The target is glutathione peroxidase.

Target sequence: MKLYLFTLIPILSMSLSASPSLYEHKLISIDGESTSLSDHKGKVILMVNVASRCGFTRQYKGLEELYKQYKDQGLVVCGFPCNQFGGQEPGSESEILSFCSSKFGVTFPMYSKIEVNGPNRHPLYEAIIGEKGPLKGNIKWNFGKILIGKDGQPIERFGSMTSPSSKKLIKAIEEAIES

Starting binder: DDERKERVEDMGEKQMDKFLKRQMRKWIERKKEQGEEPDSEDEEAQQRFMEENAEELARYFNRLPEIVEKILQ

Backbone model:
């Protein structure tokens, strides 16, 4: 008995759910100015939740080096101070800015302190890691990383142990730039 | 070398996850003794765990890169 299998491979329909643009979420810069990720539209964005009193704080230097190396190719690093992990970012925005700029020479955009987990999670993080987000799951510690493509879509997450000089992170950034 | 750095990073993420799971289980046991039943998969319970154990978590994670280097020597 010869059975002819007439399977139509379903055409992969791109179901574009109407998700809010990541560029629409209001942010406050570390200087107190109203802003959003729309300032970085068309760039690859590396979002990092940061803290001043963490054992990973040395990553500020590596993040600045990464930013300087790739900014002319369309990378921006965006730092989001957060006190939710070990209470390691208790200071004011001016103290945070003074620390990262004077100690590590940070020049990439920094924002005012936010929550990234829990009921008061900032809407930007909710859109990415929340229940309906494409990269669902709580941030686990300081210096977690989220890569956003030039089209404003989340690509990938990297953990706190993934350094700014990590081969896998750099490769992902270069691929996002080339896309 | 780059291969060693990647092994350190991967081991570090595994050790972080393992430690969080272990400490979360201990925290849940303590909450049960207090008449609560937090769900380890609930995001609000996870954040309460982080807040209530902040000092102990910070001590371990501040040393985690050194711990992983010693494991992988």

Every structure and outcome here comes from computation, and no affinity has been measured.

## Design 1: K5G

K5G, in the binder's first helix, makes predicted binding much weaker. K5 hydrogen-bonds to the target's S165, while the glycine variant cannot be placed on the target with confidence. Glycine removes that side chain and may also loosen the helix. We keep the starting binder as the working design.

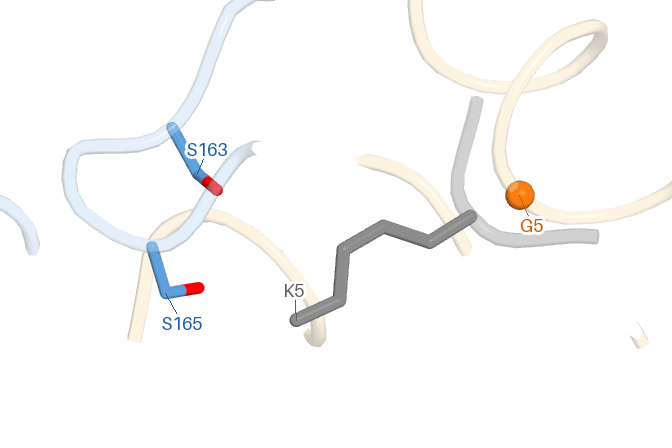
K5G laid onto the earlier pose near S163 and S165, with the old side chain gray, the new one orange and target residues blue. Only one of the repeated predictions is pictured each time, with dashes for its possible hydrogen bonds; a bond that most other predictions lack is treated as absent in the text.

## Design 2: E66D

E66D likely makes the binder tighter than the working design. In the second helix, E66 has no lasting contact with the target, but D66 forms a salt bridge with the target's R58. The shorter side chain seems to put the same charge in a more useful place. We carry D66 forward.

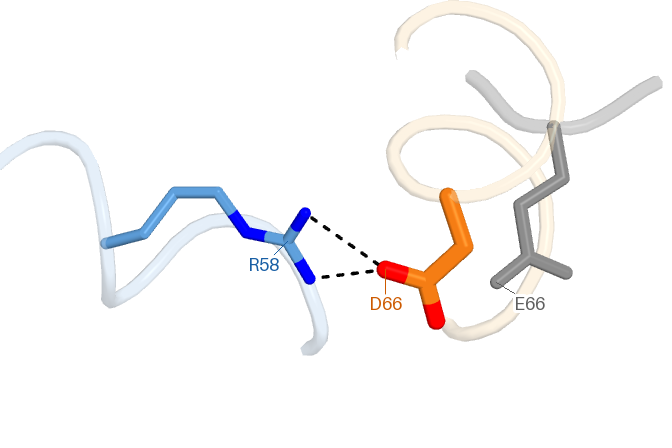
E66D beside the target's R58.

## Design 3: E6D/Q46N

For E6D/Q46N, we'd expect stronger binding than the working design's. In the first helix, E6 only grazes the target's K168, whereas D6 rests against K167 and K168 and hydrogen-bonds to their backbone. In the second, N46 gives up the hydrogen bond Q46 made to the target's N138. Elsewhere, binder E43 gains a hydrogen bond to the backbone of G118, and binder M50 meets F85. We can't credit either change alone, and both stay.

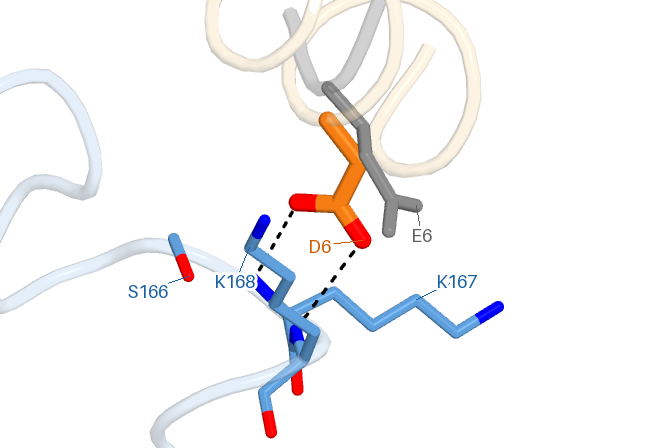
E6D with target residues S166, K167 and K168.

## Design 4: D6F

Carrying D6F, the binder is predicted to bind far worse, with no reliable placement on the target. A phenyl ring cannot reproduce aspartate's hydrogen bonds to the backbone of the target's K167 and K168, and may be too bulky here. D6 stays.

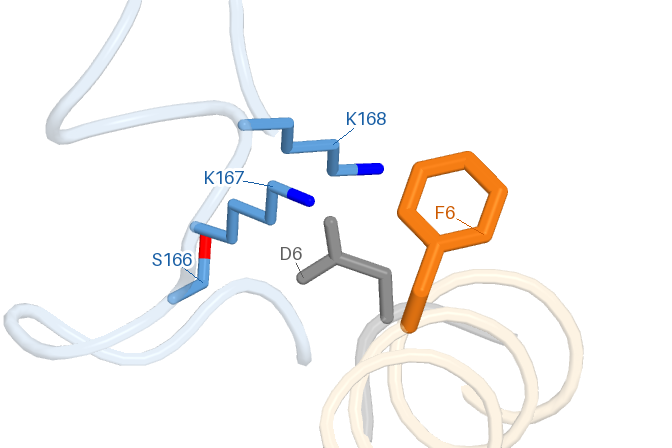
D6F laid onto the earlier pose by the target's S166, K167 and K168.

## Design 5: N62D

By the model's reckoning, N62D gives a stronger binder. Like asparagine, the aspartate in this second-helix position hydrogen-bonds to the target's G55 backbone and to Q88, and it now also lies against C54. It may be a better acceptor of nearly the same shape. D62 joins the working design.

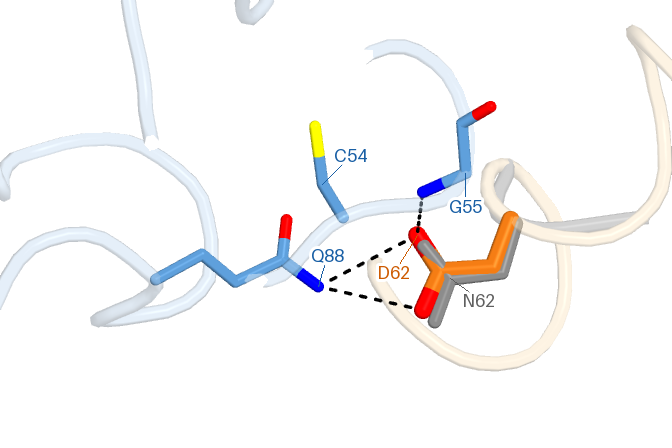
N62D with target residues C54, G55 and Q88.

## Design 6: E13P

When we introduce E13P, predicted binding declines sharply. E13 lies against the target's G159 and M161 and hydrogen-bonds to the backbone of S160 and M161. The proline variant has no trustworthy bound arrangement, plausibly because proline cannot make those bonds and distorts the first helix. We keep E13.

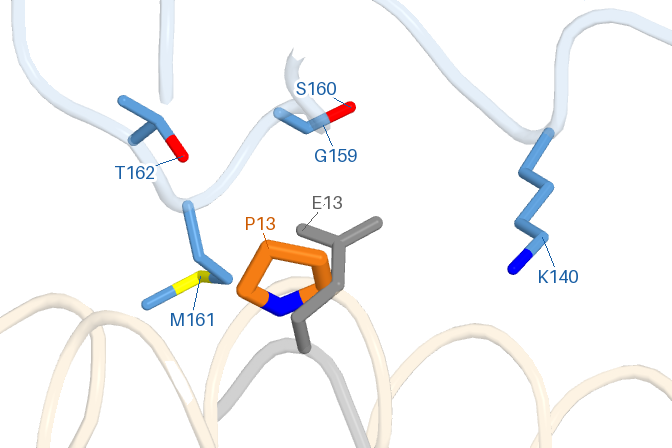
E13P laid onto the earlier pose near the target's K140 and G159 through T162.

## Design 7: E43Q

E43Q makes computed binding stronger. In the second helix, E43 touches the target's G118 and forms a salt bridge with R121. Q43 trades that bridge for hydrogen bonds to R121, N138 and the G118 backbone, and also contacts P119. An amide both donates and accepts hydrogen bonds, which may suit these loops better than a charge does. We adopt Q43.

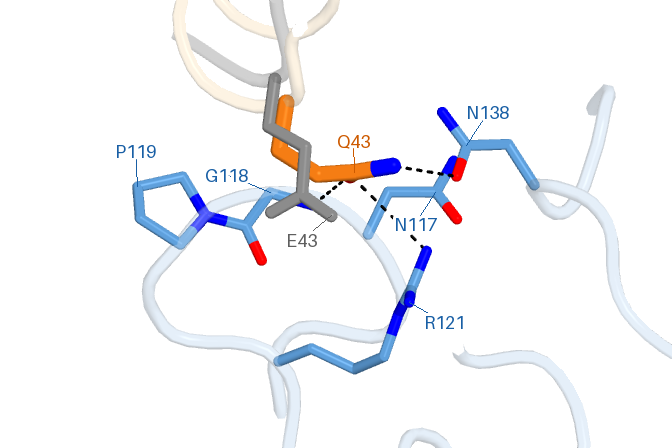
E43Q among target residues N117, G118, P119, R121 and N138.

## Design 8: E13R

E13R likely makes the binder far looser than the working design, and its position on the target becomes uncertain. Glutamate can accept hydrogen bonds from the target's backbone at S160 and M161. Arginine is a longer, positively charged donor, so it probably cannot fill that role. E13 stays.

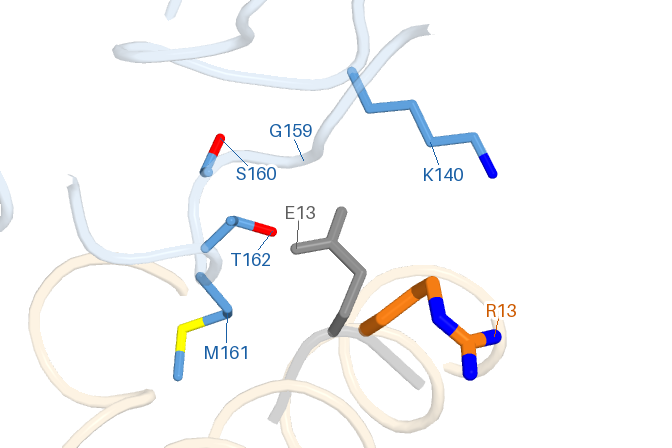
E13R near the target's K140 and G159 through T162.

## Design 9: D2G

For D2G, we'd expect much weaker binding. D2, near the binder's N-terminus, leans on the target's K167, while glycine holds no consistent contact. Binder D6 also loses its backbone hydrogen bonds to K167 and K168, and binder M16 loses contact with M161. That spread suggests D2 helps seat the first helix. We keep it.

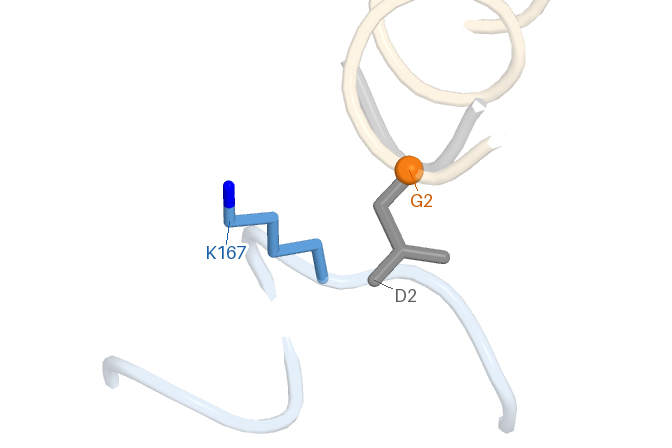
D2G beside the target's K167.

## Design 10: A54G

Carrying A54G, the binder is predicted to bind much like the working design. A54, in the second helix, sits against the target's G86, and glycine only brushes G86 and W141. The methyl group apparently contributes little. With nothing gained, A54 stays.

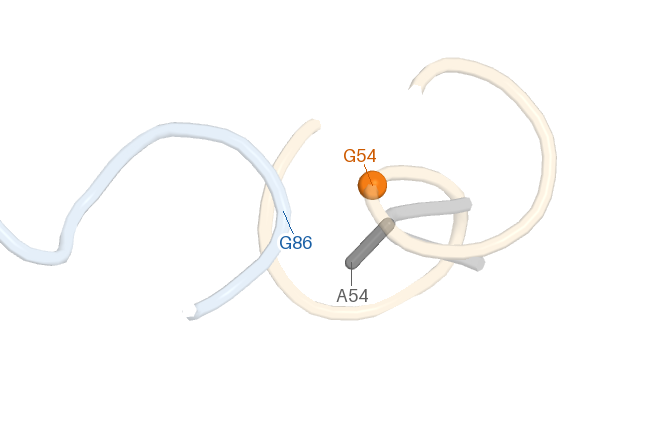
A54G beside the target's G86.

## Design 11: M50N

By the model's reckoning, M50N gives about as good a binder as the working design. M50, also in the second helix, nestles against the target's F85 and W141, whereas asparagine just skims Q84 and F85. Binder Q47 picks up P119, and binder A58 loses W141. Methionine looks well suited to those aromatic rings, so the contacts don't readily explain the tie. We retain M50.

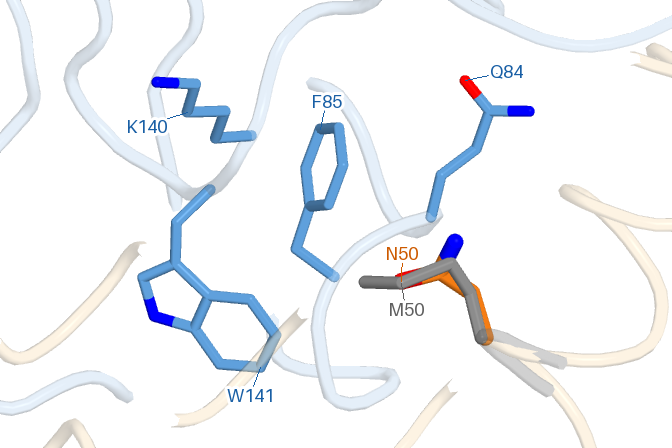
M50N with target residues Q84, F85, K140 and W141.

## Design 12: E9Q/L64E

When we introduce E9Q/L64E, predicted binding falls steeply, and no convincing complex emerges. In the first helix, E9 contacts the target's M161 and hydrogen-bonds to S163, backbone included. In the second, L64 also rests on M161. Neutralizing E9 might weaken its bonds, and an acid might sit poorly against methionine, but we can't separate the effects. Neither change is kept.

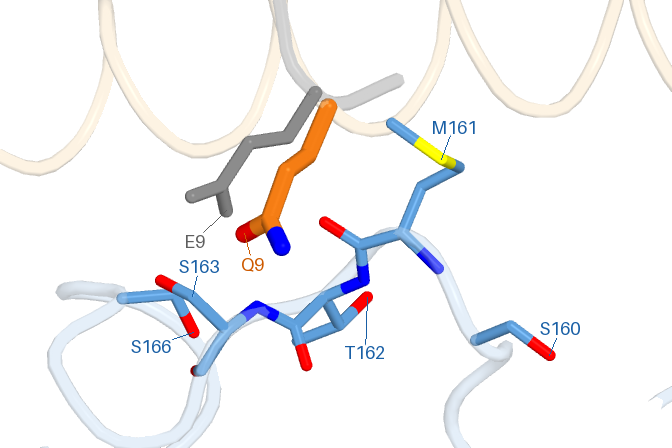
E9Q laid onto the earlier pose near the target's S160 through S163 and S166.

## Design 13: E13Q/A58F

E13Q/A58F makes predicted binding weaker. Q13 preserves glutamate's contacts with the target's G159, S160 and M161. In the second helix, A58 touches the target's W141, and the larger F58 reaches C54 and Q88 too. Meanwhile, binder D62 loses its packing against G55 and its hydrogen bond to Q88, and binder D17 stops packing against K140. The ring may crowd D62, although the lost charge at binder position 13 could also matter. We discard both changes.

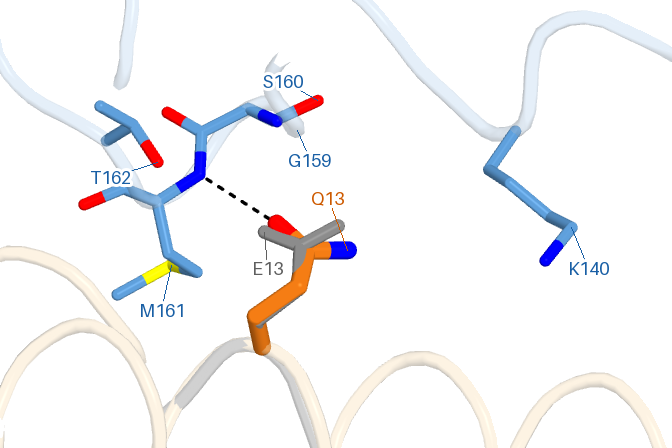
E13Q near the target's K140 and G159 through T162.

## Design 14: L64R

L64R likely leaves the binder neither tighter nor looser. Arginine still lies against the target's M161, presumably using its hydrocarbon stem. Binder E3, D6 and F61 gain contacts with the target's K167, S166 and F56, respectively, while binder K5, E9 and M16 give up interactions with S165, the S163 backbone and W141. These shifts may cancel out. L64 stays.

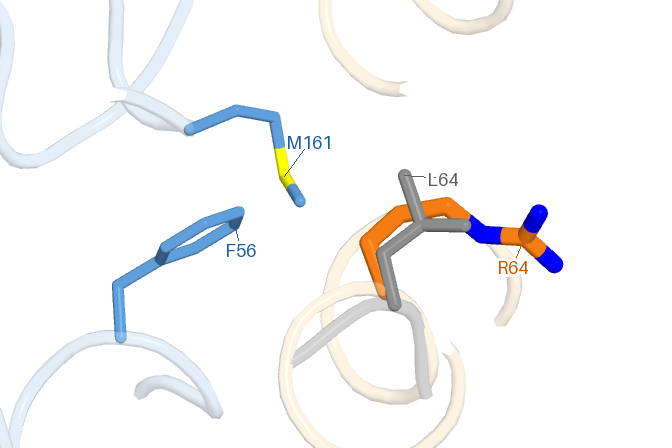
L64R with target residues F56 and M161.

## Design 15: Q43H

For Q43H, we'd expect weaker binding than the working design's. Histidine still touches the target's G118, but loses P119 and the hydrogen bonds to G118, R121 and N138. Binder D6 gains a hydrogen bond to S166, apparently too little to compensate. The rigid ring probably cannot line up its polar atoms as glutamine does. We keep Q43.

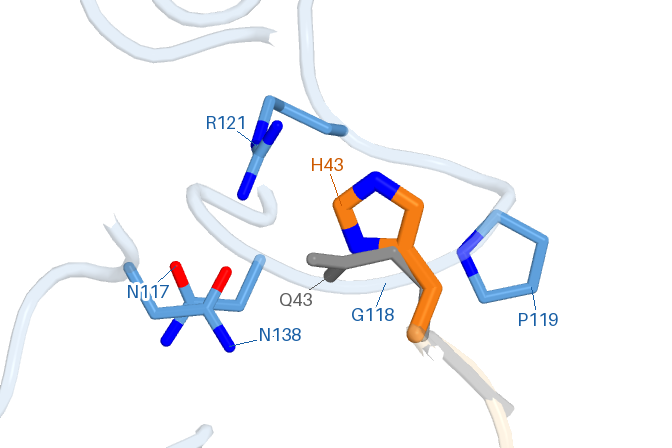
Q43H among target residues N117, G118, P119, R121 and N138.

## What the target wants

The best binder overall is design 7, carrying E6D/E43Q/Q46N/N62D/E66D. Its interface is confidently modelled, and its predicted binding is far stronger than the starting binder's.

Final binder: DDERKDRVEDMGEKQMDKFLKRQMRKWIERKKEQGEEPDSEDQEANQRFMEENAEELARYFDRLPDIVEKILQ

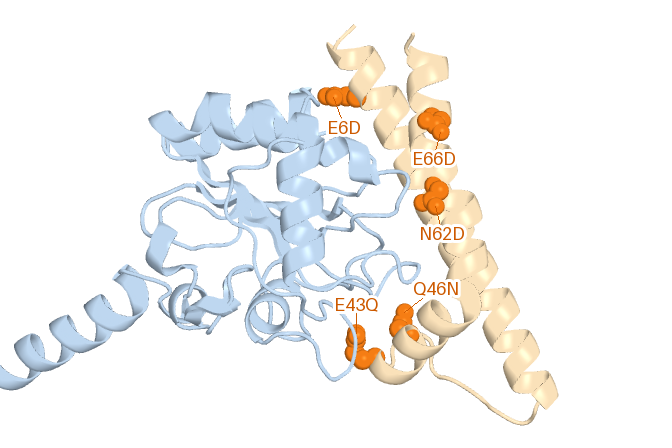
The whole final complex, with the target pale blue, the binder pale orange and side chains that differ from the start as orange spheres.

On the binder's first helix, the predictions favor acidic side chains that hydrogen-bond to the target's backbone: D6 at K167 and K168, E9 at S163, and E13 at S160 and M161. The evidence for D6 and E9 rests partly or wholly on paired changes. Binder D10 and D17 form salt bridges with the target's K168 and K140, though neither was varied.

On the second helix, they favor a flexible amide at 43 for the target's G118, R121 and N138, and short acids at 62 for G55 and Q88 and at 66 for R58. Binder M16, L57, F61 and V68, also untested, provide nonpolar cover for the target's W141 and M161. Binder positions 50, 54 and 64 each tolerate the single change tried alone there.

The predictions argue against glycine at binder positions 2 and 5, phenylalanine at 6, proline or arginine at 13, histidine at 43, and the combinations E9Q/L64E and E13Q/A58F. Above all, they favor preserving the first helix's polar contacts, since every large predicted loss involves a change there.